# Mutating a nanobody against the toxin YafO

The target was toxin YafO from Pseudomonadota: MALIVEINPDTRAAFLDPTFKKFPGLEQQLIEEFIYCKEHNATTDTFGSDAVFTFPPYAVDAQLARIHIKLPDEQPWPPRTPDRQKKSNTYLVYAQHLWNPDRYSILAVVTPAHDLMSAANTQLISHFSACAEDFHNR

The starting nanobody, numbered sequentially along its chain, was: QVKLEESGGGLVQAGGSLRLSCAASGSILWYFDVGWFRQAPGKEREFVADINPSDGATYYADSVKGRFTIYRDNYKNTVYLQMNSLKPEDTAVYYCNADNGPVDLEYWGQGTQVTVSS

Here is the predicted structure of the unmutated complex.
């Protein structure tokens, strides 16, 4: 079954395009790498640990998740790095569709992710959760 | 609802020692890999050490092998990082991390600052 991955139309301009302009060709590379990792249940040297958000409850309900990634100006993880050690301070934020598990929406690249998306700083999490809900409804 | 709280950071002279603690709410140490990552200003986050919940196996970054020891106390629901022979390059914020392997749950503490003066 082929995966359907979009760049979220509501978050693209503010949360993705700045990164895509900085690194030409990255949009296609991210989509291809995302599909590869999901199809194979795998990590790469630039796509690391993948986890759902566990807070706040609305992020859980929205199926909000993130992958730890390395951008082109960051050093890839060494060969044979175990999956659980592939953690960074750069998140690729996405949502899986509630009713079609083959559909995904890429919402953002966030760095420094710990500071911007913490229990003490939930404004981005709230915003991305709302955009994920819009995705679920189409 | 899992919460992780780091403690034990501070200022220490090169060659000194510190012990970091990561206290967890609930029974997280029973099911989760628990480990330490660190990040210095202007540098990328890096793996330091972790401990496997089932067999107690430990893993260390090459930069800390032989100097740092990770261990757990299931009675206190706490993971410790003993840091010996500290160097200025060990200066960073240290973060406790827990995840349940290839499954999709992950938790982070707020971090504790370690500063090693030369």
């Amino acid at each position: 079954m082929a995966l359907i991955v979009e760049i979220n139309p509501d978050t693209r301009a503010a949360f993705l395009d700045p990164t895509f302009k900085k690194f030409p060709g990255l949009e296609q590379q991210l989509i291809e790498e995302f599909i590869y990792c999901k199809e194979h249940n795998a990590t790469t040297d630039t796509f690391g640990s993948d986890a759902v958000f566990t807070f706040p409850p609305y992020a859980v309900d929205a199926q909000l998740a993130r992958i730890h990634i390395k951008l082109p100006d960051e050093q890839p993880w060494p060969p044979r790095t175990p999956d659980r050690q592939k953690k960074s301070n750069t998140y690729l934020v996405y949502a899986q569709h509630l009713w079609n598990p083959d559909r995904y929406s890429i919402l953002a690249v966030v760095t420094p992710a710990h500071d911007l998306m913490s229990a003490a700083n939930t404004q981005l999490i709230s915003h991305f959760s709302a955009c994920a809900e819009d995705f679920h409804n189409r | 609802q899992v919460k992780l709280e780091e403690s034990g950071g501070g200022l220490v002279q090169a060659g000194g020692s510190l012990r970091l603690s990561c206290a967890a709410s609930g029974s997280i140490l029973w099911y989760f890999d628990v480990g330490w990552f660190r990040q210095a200003p202007g540098k990328e986050r890096e793996f330091v050490a972790d401990i496997n919940p089932s067999d107690g196996a430990t893993y260390y970054a090459d930069s800390v092998k032989g100097r740092f020891t990770i261990y757990r106390d299931n009675y206190k629901n706490t993971v410790y990082l003993q840091m010996n022979s500290l160097k200025p390059e060990d200066t960073a914020v240290y973060y406790c991390n827990a995840d349940n392997g290839p499954v999709d749950l992950e938790y982070w503490g707020q971090g504790t600052q370690v500063t090693v003066s030369s």

Every structure and binding outcome described here was computed rather than measured.

1. Valine in place of Leu105, in the binder's CDR3, had a strongly negative effect on predicted binding. The leucine had only grazed the target's Val52 and Thr54, and the variant could not be docked with confidence. Such slight contacts do not explain the loss, though a branch so near the backbone may have disturbed the loop.

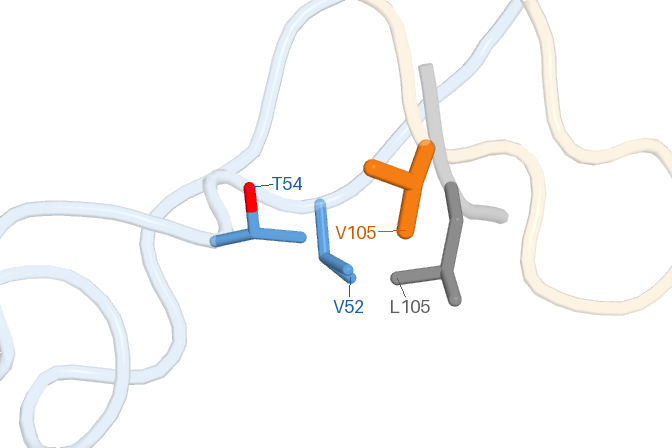
Valine in place of Leu105 near target Val52 and Thr54, with the old side chain gray, the new one orange and target residues blue. Here and below, any dashes link polar atoms that lie close in one sampled model; the text goes by what most predictions agree on, which may be fewer bonds.

2. A variant with lysine in place of Asp50 in CDR2, plus threonine, glutamine and leucine in place of CDR3's Asp99, Glu106 and Tyr107, was predicted to bind far worse. The three acids had formed salt bridges to the target's Arg84, Lys87 and Arg66, and the tyrosine had rested against its Thr54. No reliable pose remained, plausibly because this basic surface had lost its countercharges.

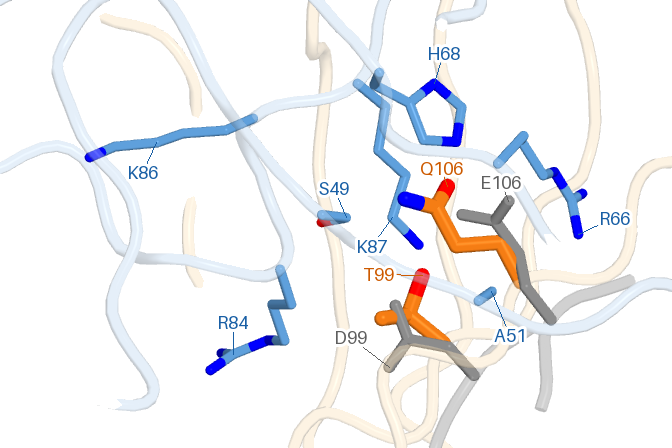
Glutamine and threonine in place of Glu106 and Asp99, overlaid on the earlier pose near target Arg66, His68 and Lys87.

3. Carrying alanine in place of Asp50, the binder fell far below the reference (the best design so far) in predicted binding. Alanine cannot make the aspartate's salt bridge to target Arg84, and the model found no dependable pose, suggesting that this charge pair anchored the complex.

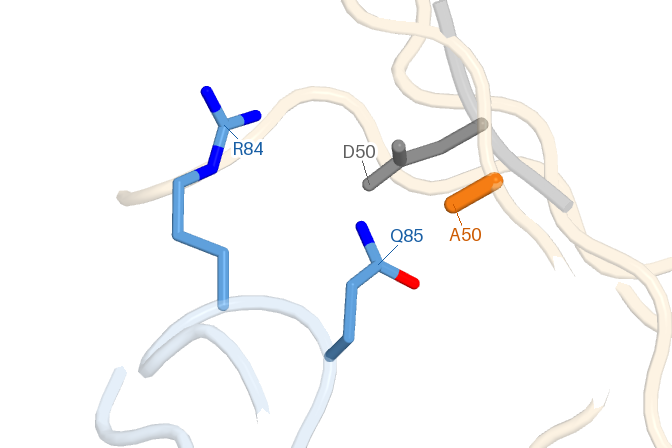
Alanine in place of Asp50, near target Arg84 and Gln85.

4. The predicted effect of glycine in place of Asp104, in CDR3, was positive, and this became the reference. The backbone hydrogen bond to target Val52 survived, as it needed no side chain, and the binder's Asp99 now packed against target Lys87. Glycine may have let the loop settle more comfortably.

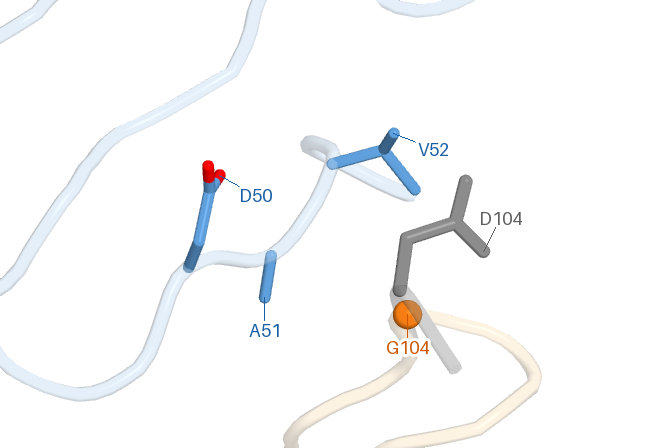
Glycine in place of Asp104, beside target Asp50, Ala51 and Val52.

5. The variant with glutamine in place of CDR3's Gly101 was expected to bind about as well as the reference. Glycine had made no lasting contact, whereas glutamine lay against target Arg84. The added contact brought no clear benefit, and the mutation was set aside.

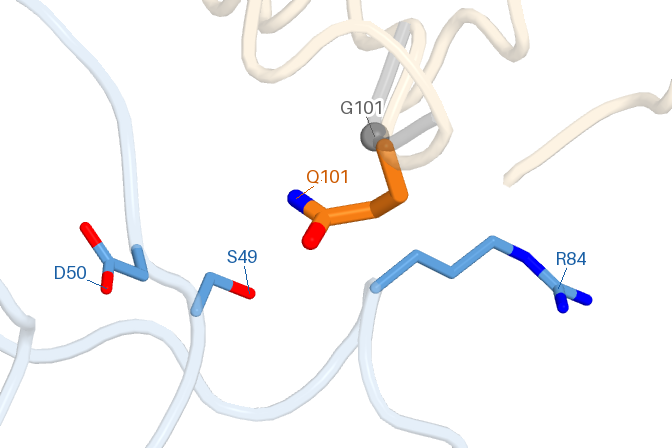
Glutamine in place of Gly101, near target Ser49 and Arg84.

6. With proline in place of Asp50, the binder badly underperformed the reference in predicted binding, and its placement became uncertain. The aspartate had both packed and paired with target Arg84. Proline offered no charge and may also have strained the backbone.

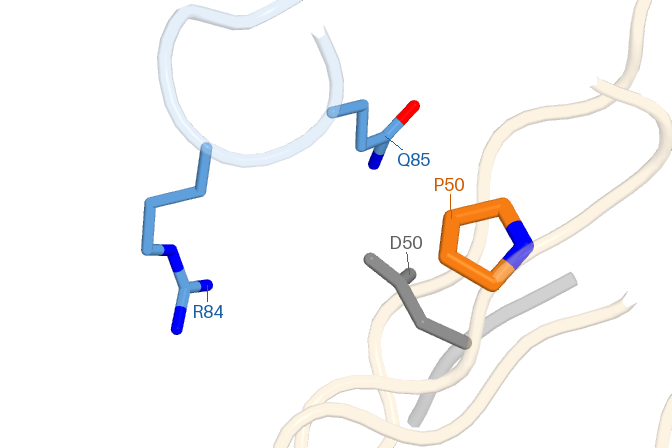
Proline in place of Asp50, near target Arg84 and Gln85.

7. Leucine in place of Asp50 had a large negative effect on modelled binding, leaving no trustworthy pose. Leucine is shaped much like aspartate, so bulk alone apparently could not replace the salt bridge to target Arg84.

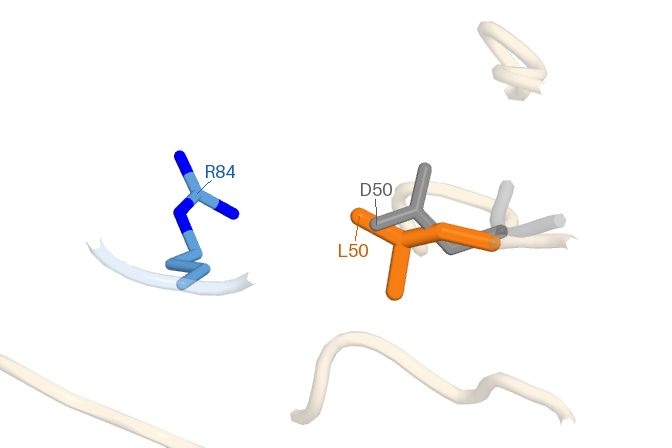
Leucine in place of Asp50, beside target Arg84.

8. A variant with arginine, proline, aspartate and histidine in place of Asp50, Gly104, Leu105 and Glu106, respectively, was predicted to bind far worse and could not be placed reliably. It gave up the acids paired with target Arg84, Arg66 and Lys87, and put a charge where leucine had brushed the target. Proline also lacks the amide hydrogen for donating a backbone bond. The blame could not be apportioned.

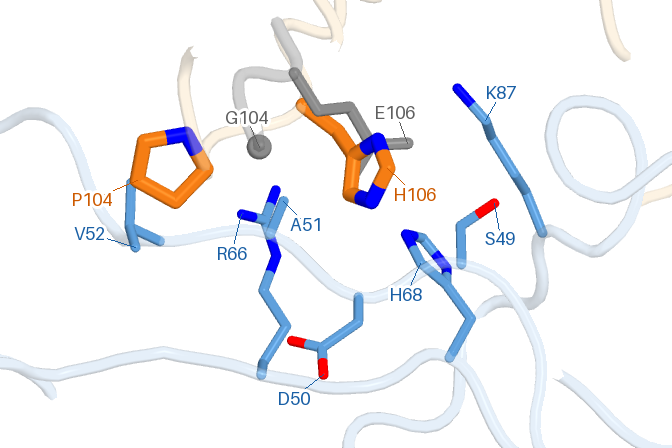
Histidine and proline in place of Glu106 and Gly104, overlaid on the earlier pose near target Val52, Arg66, His68 and Lys87.

9. Carrying valine in place of Asp99, the binder trailed the reference by a wide margin in predicted binding. The aspartate had lain against target Lys87 and formed a salt bridge with it. No convincing complex emerged, suggesting that this lysine needed an acidic partner here.

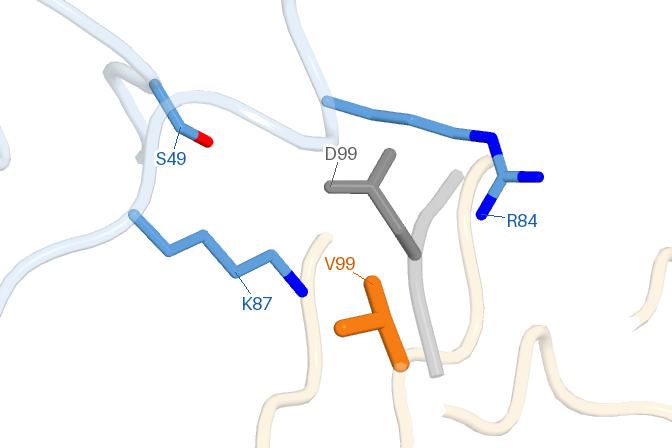
Valine in place of Asp99, near target Arg84 and Lys87.

10. Serine in place of Trp30 (CDR1), tyrosine in place of Asn52 (CDR2), and glutamine and glutamate in place of Gly101 and Pro102 (CDR3) together had a positive predicted effect. All four were carried into the new reference. None of the old residues had touched the target steadily, nor did Ser30 or Glu102. Tyr52 and Gln101 both packed against target Arg84, the tyrosine adding a hydrogen bond, while the binder's Tyr59 and Asp99 lost packing with Arg84 and Lys87, respectively. Fuller cover of the arginine may have helped, but Gln101 alone had been neutral, and no single mutation could be credited.

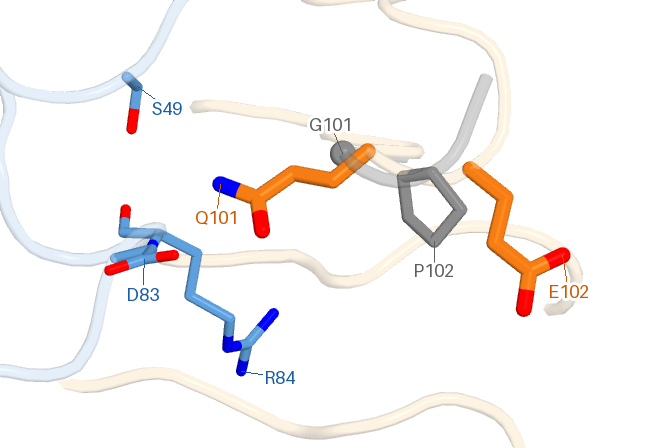
Glutamine and glutamate in place of Gly101 and Pro102, near target Ser49, Asp83 and Arg84.

11. The variant with serine in place of Asp50 was expected to bind much worse, and it yielded no credible pose. A neutral hydroxyl seemed no substitute for the carboxylate that had paired with target Arg84.

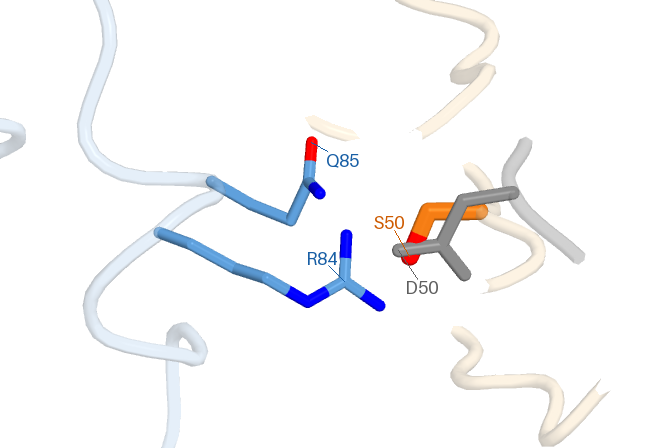
Serine in place of Asp50, near target Arg84 and Gln85.

12. With glutamate in place of Asp99, the binder underperformed the reference in predicted binding. It kept the salt bridge to target Lys87 and added packing against Arg84, so lost contacts were not the explanation. Keeping the charge was less costly than valine had been, but the longer side chain probably fitted less well.

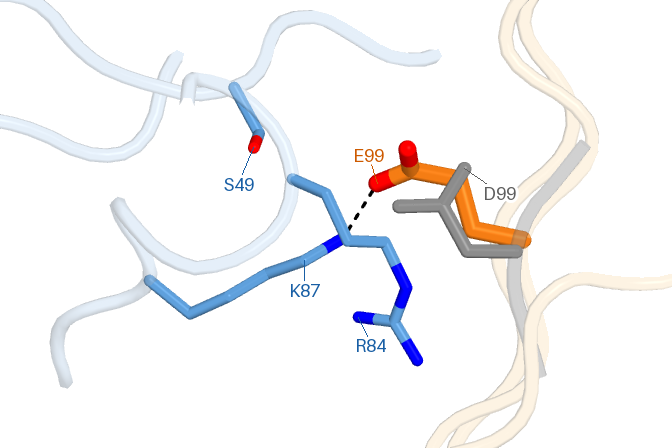
Glutamate in place of Asp99, near target Arg84 and Lys87.

13. The effect of leucine in place of Tyr52 on computed binding was positive, making this the reference. Leucine gave up the hydrogen bond to target Arg84 but still packed against it, and the binder's Tyr59 regained its contact there. Arginine has a hydrocarbon stem and a flat head, and a compact nonpolar neighbor may have covered them while leaving room for Tyr59.

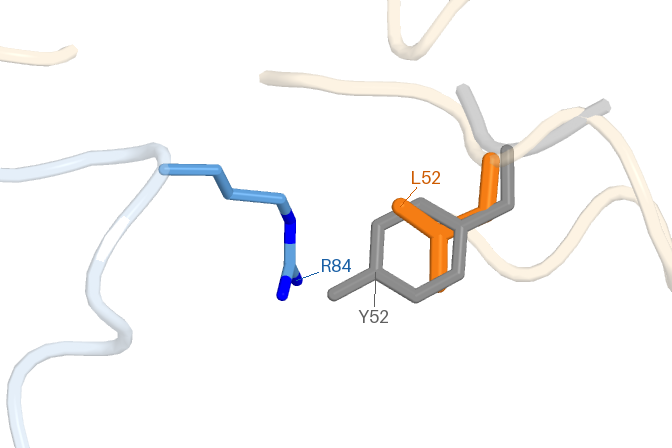
Leucine in place of Tyr52, beside target Arg84.

14. A variant with glutamate and arginine in place of CDR2's Leu52 and Pro53, plus arginine and leucine in place of CDR3's Gln101 and Val103, was predicted to bind far worse. Its pose was unresolved. Leu52 and Gln101 had flanked target Arg84, with Gln101 also hydrogen bonding to target Ser49, while the other two had made no steady contact. Lost packing or repulsion between arginines could have contributed.

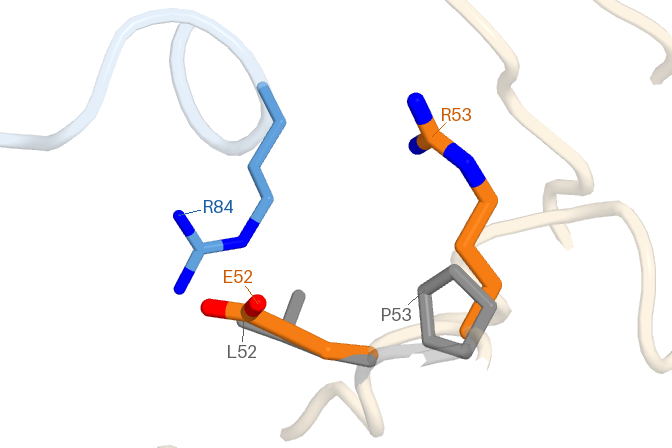
Glutamate and arginine in place of Leu52 and Pro53, overlaid on the earlier pose near target Arg84.

15. Carrying serine in place of Tyr107, the binder fell short of the reference in predicted binding. Serine lost the ring's contact with target Thr54, and the neighboring Glu106 stopped packing against target Lys87. The ring may therefore have both covered the target and steadied CDR3.

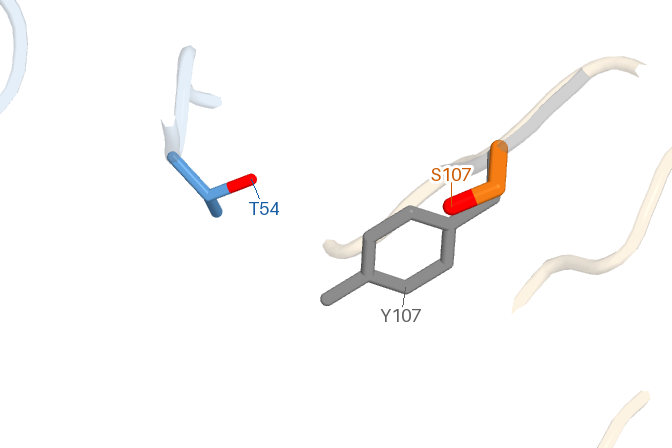
Serine in place of Tyr107, near target Thr54.

16. Aspartate in place of Leu52 had a strongly negative predicted effect. Leucine had packed against target Arg84, but aspartate made no stable contact despite its complementary charge. Farther off, the binder's Arg45 lost its hydrogen bond to target His114 and gained packing against Asn89. Position 52 seemed to need nonpolar surface more than another acid.

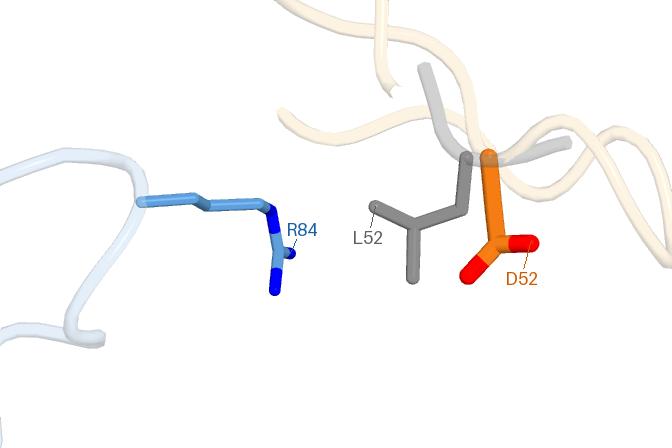
Aspartate in place of Leu52, near target Arg84.

17. The variant with glutamate in place of Asp50 was expected to bind worse, though it suffered less than the uncharged replacements had. It retained the salt bridge and packing with target Arg84 and added packing and a hydrogen bond with Gln85, but the binder's Tyr59 lost touch with the arginine. The extra length probably disturbed the fit.

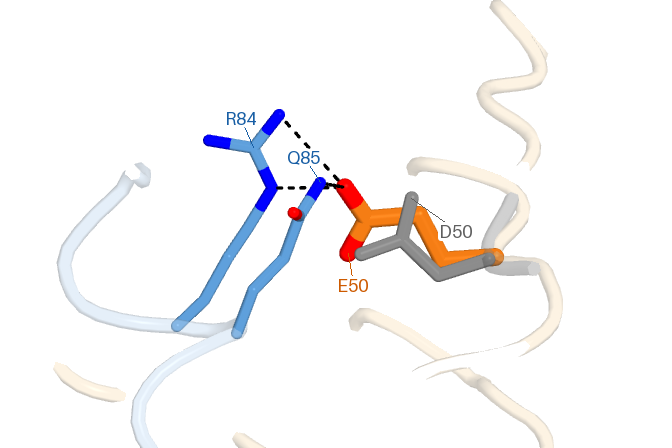
Glutamate in place of Asp50, near target Arg84 and Gln85.

The best design was the one from step 13, carrying Ser30, Leu52, Gln101, Glu102 and Gly104. It had a confidently modelled interface and was predicted to bind far better than the starting nanobody.

Its sequence was: QVKLEESGGGLVQAGGSLRLSCAASGSILSYFDVGWFRQAPGKEREFVADILPSDGATYYADSVKGRFTIYRDNYKNTVYLQMNSLKPEDTAVYYCNADNQEVGLEYWGQGTQVTVSS

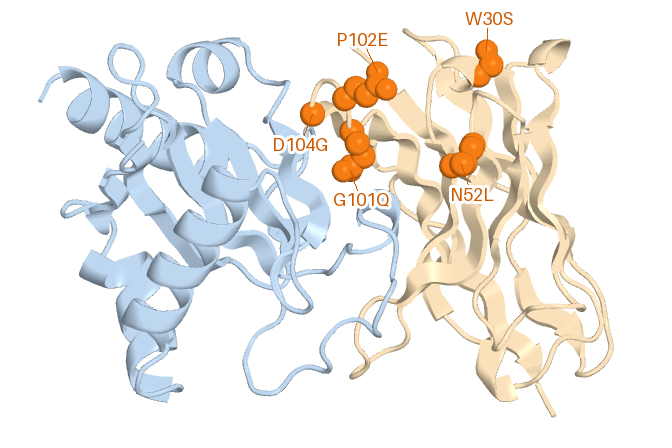
The final complex, with the target pale blue, the binder pale orange and side chains that differ from the start as orange spheres.

The predictions favored a binder that met YafO's basic residues with precisely placed acids: Asp50 for target Arg84 and Asp99 for target Lys87, with even glutamate too long, apparently, at either position. The binder's Glu106 bridged target Arg66 and Lys87, though it was never mutated alone. Around Arg84, they favored nonpolar packing from Leu52, alongside Tyr59. In CDR3, they preferred glycine at 104 for the backbone bond to target Val52, leucine at 105, and tyrosine at 107 against target Thr54.

The framework supplied contacts that went untested: binder Phe37 and Phe47 on target Gln85, Glu44 paired with target Lys70, and Arg45, Tyr95 and Trp108 around target His114. The changes to avoid, by these predictions, were removing or lengthening the two aspartates, putting an acid at 52, and shrinking Leu105 or Tyr107.